Designing a nanobody against a Uma2 family endonuclease

Our starting design is a nanobody that rests all three of its binding loops, the CDRs, against a Uma2 family endonuclease from Cytophagales, covering part of a helix and the strands and loops beside it. Every structure and outcome here is a computed prediction, and none has been checked at the bench.

Target sequence: MVATEETVQTKPETPPVPSYLIYEVLNGQPVYYRGYRDVLAGKLDFNAIMGSSSLQSFLVSFIYGFILNNRDKKRYVPFTNEAGLHLEMNDNLAADIAIYEKGTFELTTKYFNTPPKIVIEVDIKADVSERPGAEMEYIAEKTQRLFDFGVEKVFWVLSKPRRVFVAIPDQDWIFTDWGNDVPIMEGCVLNVKKILEDEGIPY

Starting nanobody: QLQLVESGGGLVQAGGSMRLSCAASRNIDFDAMGWHRQAPGKQRELVAKIFGGVPNYADSVKGRFTISRDNTKNTVYLQMNSLKVEDTAVYYCAAQDMFSPGSYWGQGTQVTVSS

Computed backbone of the complex, before any changes:
Amino acid sequence: MVATEETVQTKPETPPVPSYLIYEVLNGQPVYYRGYRDVLAGKLDFNAIMGSSSLQSFLVSFIYGFILNNRDKKRYVPFTNEAGLHLEMNDNLAADIAIYEKGTFELTTKYFNTPPKIVIEVDIKADVSERPGAEMEYIAEKTQRLFDFGVEKVFWVLSKPRRVFVAIPDQDWIFTDWGNDVPIMEGCVLNVKKILEDEGIPY
Amino acid sequence: QLQLVESGGGLVQAGGSMRLSCAASRNIDFDAMGWHRQAPGKQRELVAKIFGGVPNYADSVKGRFTISRDNTKNTVYLQMNSLKVEDTAVYYCAAQDMFSPGSYWGQGTQVTVSS
């Protein structure tokens, strides 16, 4: 960004959103962290919103650990810690859990530039409109963009309704309950209710 | 407790157009909506679905059919153009609510395409 705007200034009605509040870029549009408006208003520092909730953090950790311990280790490598996916210029997405086949990625200091085979999202960290249906629109748009990139399966673990959204290209997209078995890949059948119960967390 | 009522079916000549409507008994903002069809003696098959604003189509209808939704009217549409005799079927509206188990189905509307 070039600092060239030191001219006589009228008071802007809405300040520009700083780039550090961008969570991801989806179809060329910035998507901001949930809570970013409170940061802009001075009510919160960014460090209060940049992290995950304790519930989301638990779910990501234990789902990832389940996959890490049960996958075919000769074939699959799971990643977490908000894996950055560089889809193309002006399109970068964050994935909570990304699962690659061995030999399909390169470990560098940059975002991944090849598609994972499977993405598992846990809740929505992005700011979405409060209008009815906005969360479903975001889920659908991001899921389709991941498919366009080359991802073969997308799962969304949603804590508010306690459901898992299962999406595979060219098949019906379905919602199923946390109590139901969800095949992720060979050898890995996810049951969110069981993960909670095994850790003594009420379901 | 979601009821779906299809309308707009009927008889049409091959090459013609028809628009189906599906009225929902409640707000459908959180529902994945779709159209399925069943020809005599065949299994029910997906025709089109819309999740949020993202449509998907069966290969046999791509470029000819358009699914859309108007959430302010709790209504889903299927615009069918360039109709073929093989499109003859009972067309069913379907919904899956994000918050409730199961799928909801309408009673179906007959579409008959004559050569």

Numbering runs sequentially along each chain, with no antibody scheme. In CDR2, Phe51 lies against a hydrophobic patch formed by the target's Met136, Ile139, Ala140, Phe165, Trp173 and Phe175. Nearby, Lys49 reaches target Gln171 and Trp173, and Val54 meets target Ala140 and Gln144. In CDR3, Gln96 lies along target Ile174 and Phe175, Met98 touches target Met136 and Phe175, Phe99 rests on target Pro161, and the backbone of Ser100 hydrogen-bonds to target Arg163. In CDR1, Asp29 and Phe30 meet target Pro132 and Gly133. Each step changes the nanobody and is judged against the current lead, the best design so far.

Would Phe51→Trp be a step backward for this binder? Yes, predicted binding worsens sharply. Phenylalanine fits against the hydrophobic patch, whereas with tryptophan the nanobody cannot be placed reliably. The larger double ring probably needs more room than the patch offers, and Phe51 stays.

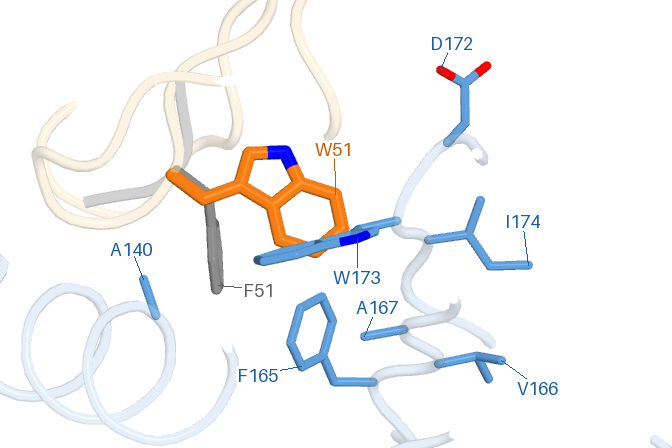
Phe51→Trp is overlaid on the earlier pose, with the old side chain gray, the new one orange, and target residues including Phe165 and Trp173 blue. The close-ups each come from a single predicted structure, whose polar contacts are dashed; the text follows the consensus of the predictions, so the two can differ.

Should we rate Met98→Val as positive, negative or null for affinity? Strongly negative, by the prediction. Methionine extends from CDR3 to target Met136 and Phe175, and valine leaves no dependable binding arrangement. Both are hydrophobic, so the likely trouble is valine's short, branched shape.

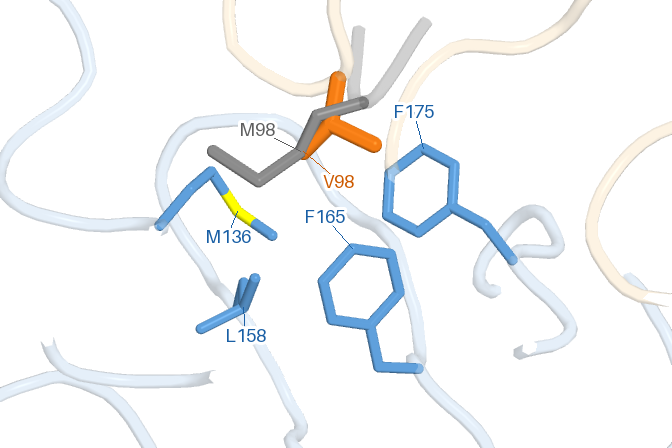
Met98→Val is shown beside target Met136, Leu158, Phe165 and Phe175.

Would you expect Met98→Phe to improve, impair or maintain binding? It likely impairs it, though the predicted loss is smaller than with valine. Again the placement becomes uncertain. A ring may supply some of methionine's hydrophobic bulk without the flexibility to settle against target Met136 and Phe175.

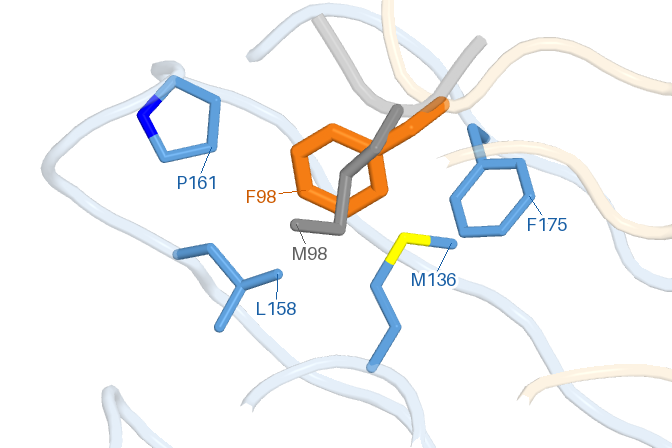
Met98→Phe is shown with target Met136, Leu158, Pro161 and Phe175.

Does Phe51→Tyr leave affinity intact? No, predicted affinity drops steeply. Only a hydroxyl is added to the ring on the hydrophobic patch, yet no convincing complex emerges. Burying a hydroxyl is costly unless it finds a partner, and perhaps it finds none in this design.

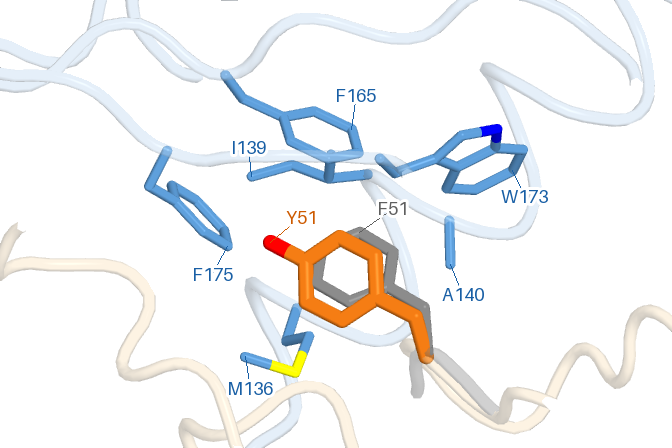
Phe51→Tyr is overlaid on the earlier pose near target Met136, Phe165, Trp173 and Phe175.

How does Met98→Lys look for binding? Poor, with modelled binding deteriorating badly. Lysine is long and flexible like methionine, but it would bring a positive charge to the target's nonpolar Met136 and Phe175. That may be why this variant has no settled position. The starting design remains the current lead.

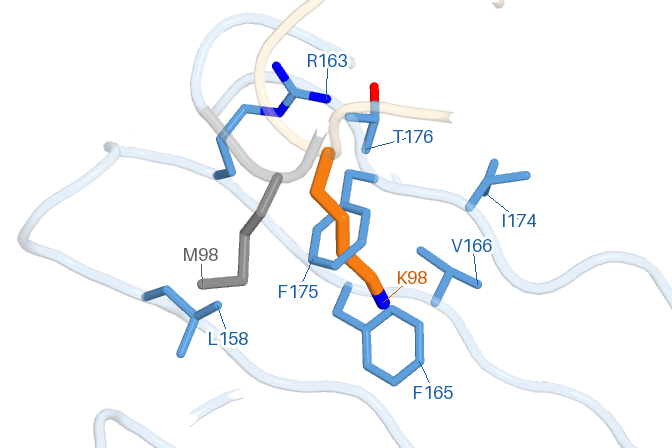
Met98→Lys is overlaid on the earlier pose near target Arg163, Phe165 and Phe175.

Would Gly53→Thr set the binder back? No, it is a large predicted step forward. Glycine, in CDR2, only grazes Glu137 on the target's helix. Threonine presses against that glutamate and hydrogen-bonds to it through both backbone and side chain, plausibly anchoring the loop.

Other contacts shift too. The nanobody's Leu46 now touches target Asp172. Its Lys49 gives up a bond to the target's Gln171 backbone and its packing against Trp173, gaining a salt bridge with Asp172 and a hydrogen bond to the Trp173 backbone. Its Phe51 loses touch with target Ile139. Thr53 is carried forward.

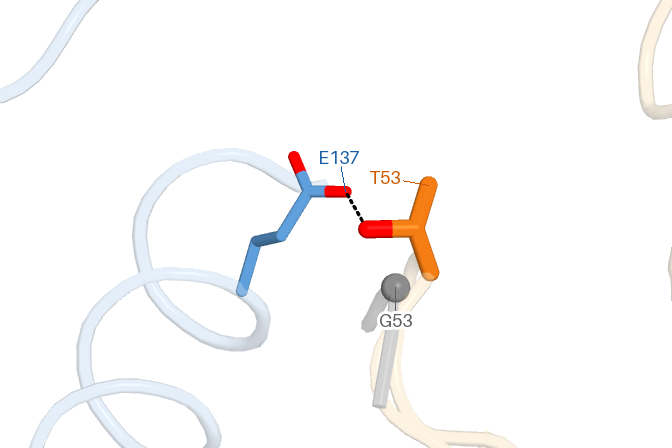
Gly53→Thr is shown next to target Glu137.

With Thr53 in place, is Phe51→Tyr positive, negative or null for affinity? Positive, the prediction says. The ring keeps its contacts with target Met136, Ala140, Phe165 and Trp173, and the hydroxyl adds a hydrogen bond to the Trp173 backbone. The same substitution is harmful in the starting design, and only position 53 differs, so Thr53 presumably seats the loop where the hydroxyl can find a partner. Tyr51 joins the current lead.

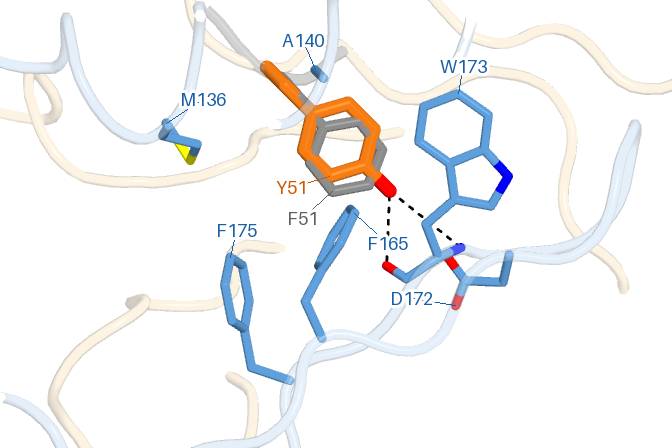
Phe51→Tyr is shown among target Met136, Ala140, Phe165 and Trp173.

Does Asn56→Gln improve, impair or maintain binding? It is predicted to impair it severely. Asn56, in CDR2, hydrogen-bonds to the backbone of target Gln171 and leans on Trp173. With glutamine, the docking is no longer trustworthy. The amide is the same, but an extra methylene probably carries it past its partner.

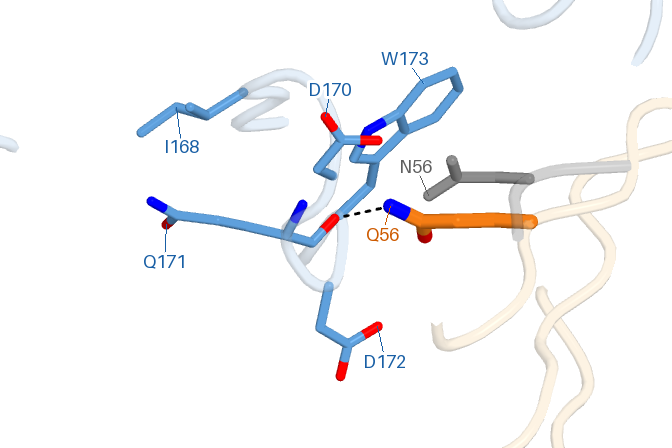
Asn56→Gln is shown beside target Gln171, Asp172 and Trp173.

Is affinity intact after Tyr51→Ala? No, computed affinity falls a long way. Alanine still touches target Trp173 but loses the hydrogen bond and the contacts with Met136, Ala140 and Phe165. The nanobody's Lys49 trades its salt bridge and its bond to target Trp173 for packing and a bond to Gln171, while its Asn56 loses its own bond to Gln171. Tyrosine seems both to cover the patch and to hold its neighbours in place.

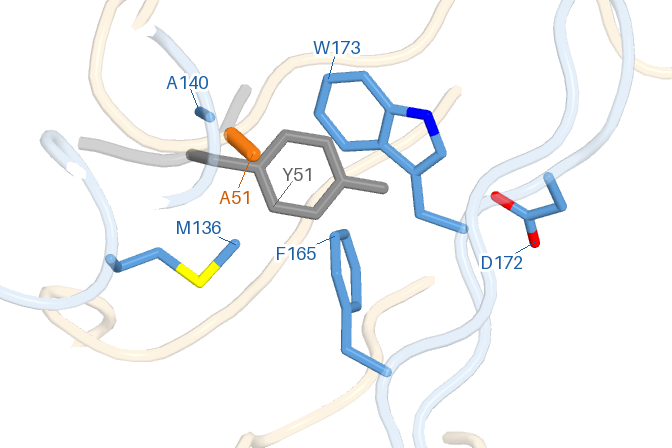
Tyr51→Ala is shown with target Met136, Ala140, Phe165 and Trp173.

How do Asp97→Asn and Ser100→Thr look together? Promising, as predicted binding improves. The contacts of these CDR3 residues do little to explain it. Position 97 still only brushes target Arg163, and now Phe175 too. Thr100 keeps serine's backbone hydrogen bond to Arg163, while the nanobody's Met98 loses a similar bond. Both substitutions are carried forward, and neither can be credited alone.

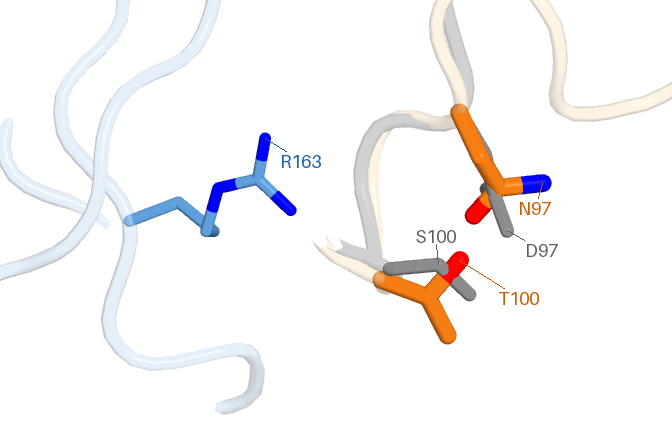
Asp97→Asn and Ser100→Thr are shown with target Arg163.

Would Asp31→Trp with Pro101→Lys be a step backward? Yes, modelled binding becomes much worse, and no reliable complex is found. In the current lead, Asp31 of CDR1 skims target Met136, and Pro101 of CDR3 skims target Arg163 and Asp177. Tryptophan may crowd the helix, or lysine may loosen the loop or repel Arg163, but the pair cannot tell us which.

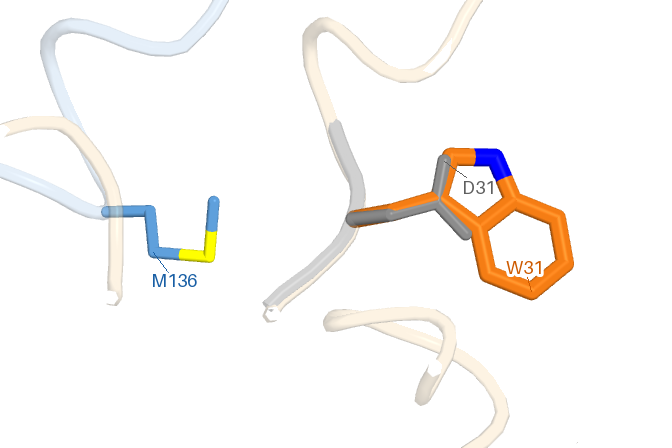
Asp31→Trp is overlaid on the earlier pose beside target Met136.

How would you rate Tyr51→Glu for affinity: positive, negative or null? Heavily negative, according to the prediction. Glutamate replaces the ring lying on target Met136, Ala140, Phe165 and Trp173, and the nanobody has no clear seat. A carboxylate is probably too costly to bury here, and it cannot donate a hydrogen bond as tyrosine does.

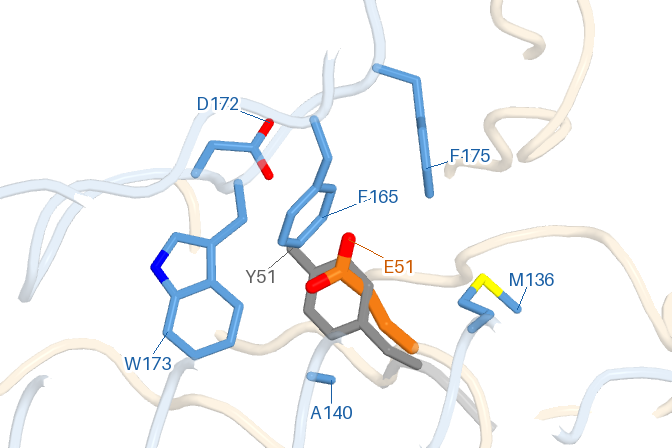
Tyr51→Glu is overlaid on the earlier pose among target Met136, Ala140, Phe165 and Trp173.

Is Asn97→Tyr likely to improve, impair or maintain binding? The prediction is that it impairs it. Asparagine hardly meets target Arg163 and Phe175, whereas Tyr97 hydrogen-bonds to Arg163 through its backbone, and the nanobody's Met98 regains its own such bond. These contacts do not explain the loss, a reminder that added hydrogen bonds need not make a better design. Asn97 stays.

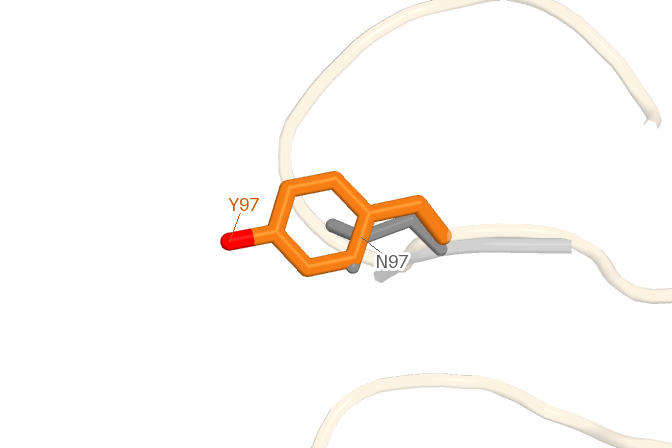
Asn97→Tyr is shown with no target residue near enough to draw.

Does Tyr51→Phe leave affinity intact? No, predicted affinity drops sharply. Phenylalanine still lies against target Ala140, Phe165 and Trp173 and picks up Phe175, but it loses Met136 and the bond to the Trp173 backbone. The nanobody's Lys49 and Asn56 change contacts just as they do with alanine at position 51. That shared response suggests the hydroxyl supports the surrounding polar network, and the current lead keeps Tyr51.

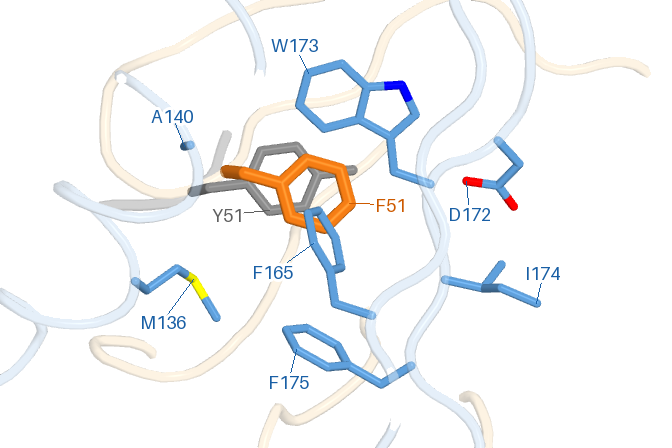
Tyr51→Phe is shown with target Met136, Phe165, Trp173 and Phe175.

How does Asp31→Val paired with Gln96→Trp look for binding? Very poor in the prediction, with the binding arrangement left in doubt. Asp31 makes only glancing contact with target Met136, but Gln96 runs along target Ile174 and Phe175 and hydrogen-bonds to the Phe175 backbone. Losing that hold on the strand is a plausible cause, although valine may contribute.

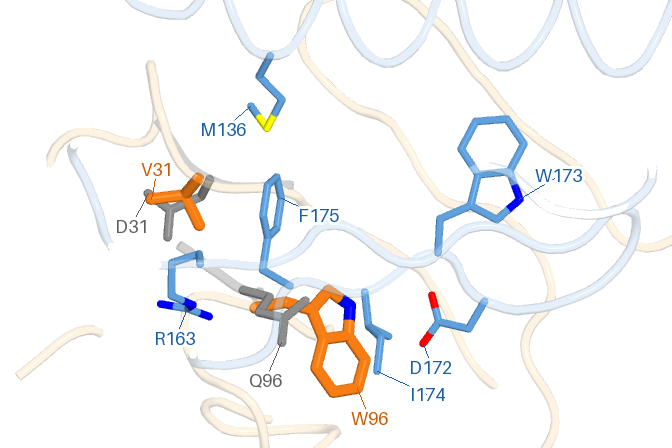
Gln96→Trp and Asp31→Val are overlaid on the earlier pose near target Met136, Ile174 and Phe175.

Would Pro101→Ser be a step backward? No, in predicted binding it is more like standing still. Proline sits at the fringe of target Arg163 and Asp177, and serine forms a hydrogen bond to Asp177. Such a bond may be worth little more than the bonds to water it replaces. The current lead keeps its proline.

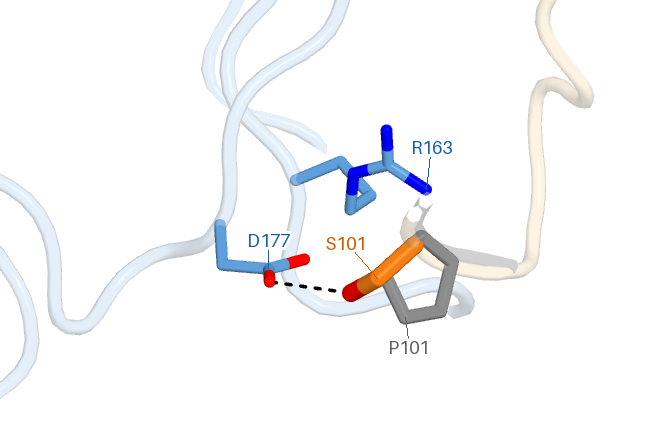
Pro101→Ser is shown beside target Arg163 and Asp177.

Are Ala32→Ile and Met98→Val together positive, negative or null for affinity? Strongly negative, as modelled, and the complex is poorly defined. Ala32 in CDR1 lies just within reach of target Met136, while Met98 sits against both Met136 and Phe175. Valine at 98 is damaging alone in the starting design, so it may suffice here. Isoleucine does not rescue it, and its own effect is unknown.

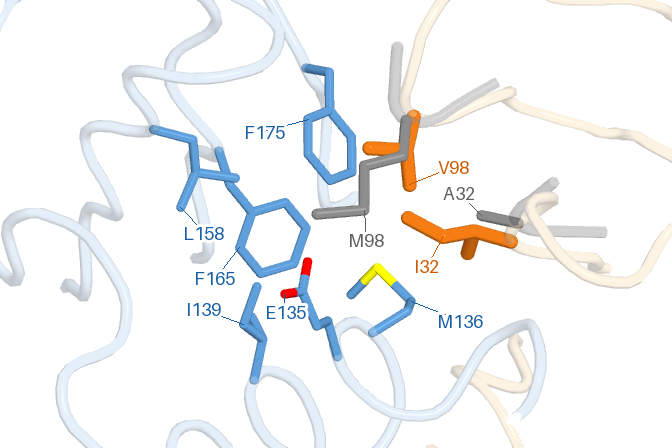
Met98→Val and Ala32→Ile are shown with target Met136, Ile139, Phe165 and Phe175.

Will Gly52→Asn improve, impair or maintain binding? It is expected to impair it greatly. Glycine scarcely contacts target Met136 and Glu137, yet with asparagine the nanobody finds no assured position. Lying between the nanobody's Tyr51 and Thr53, glycine may permit a backbone turn or a close approach that a side chain would disturb.

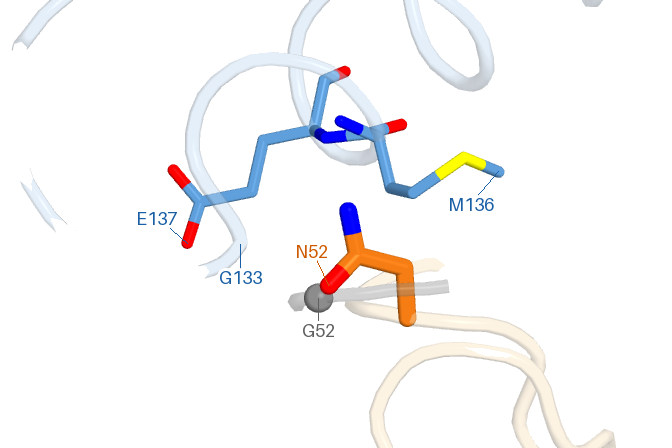
Gly52→Asn is shown near target Gly133, Met136 and Glu137.

The best design overall carries Phe51→Tyr, Gly53→Thr, Asp97→Asn and Ser100→Thr. It is predicted to bind far better than the start, and its interface is modelled with confidence.

Final nanobody: QLQLVESGGGLVQAGGSMRLSCAASRNIDFDAMGWHRQAPGKQRELVAKIYGTVPNYADSVKGRFTISRDNTKNTVYLQMNSLKVEDTAVYYCAAQNMFTPGSYWGQGTQVTVSS

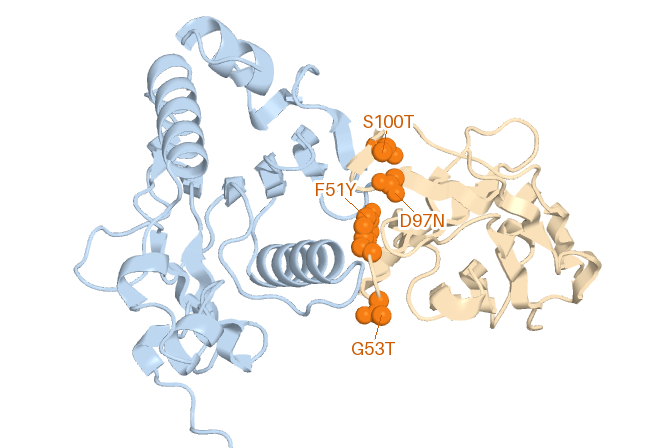
The whole final complex is shown with the target pale blue, the nanobody pale orange, and the side chains that differ from the start as orange spheres.

So what does this target want from a binder? The predictions favor a CDR2 that covers the hydrophobic patch and forms polar bonds on either side of it. That means threonine at 53 to engage target Glu137 and, once it is present, tyrosine at 51 to lie on the patch and bond to the target's Trp173 backbone. They favor keeping glycine at 52 and the short amide of asparagine at 56, with the nanobody's Lys49 paired with target Asp172.

In CDR3 they favor flexible, nonpolar methionine at 98 against target Met136 and Phe175, and probably glutamine at 96 along the target's strand. Asn97 and Thr100 are supported as a pair, and position 101 accepts proline or serine. The things to avoid are charge on the hydrophobic patch, a tiny or oversized residue at 51, a short branched or aromatic one at 98, a longer amide at 56 and tyrosine at 97.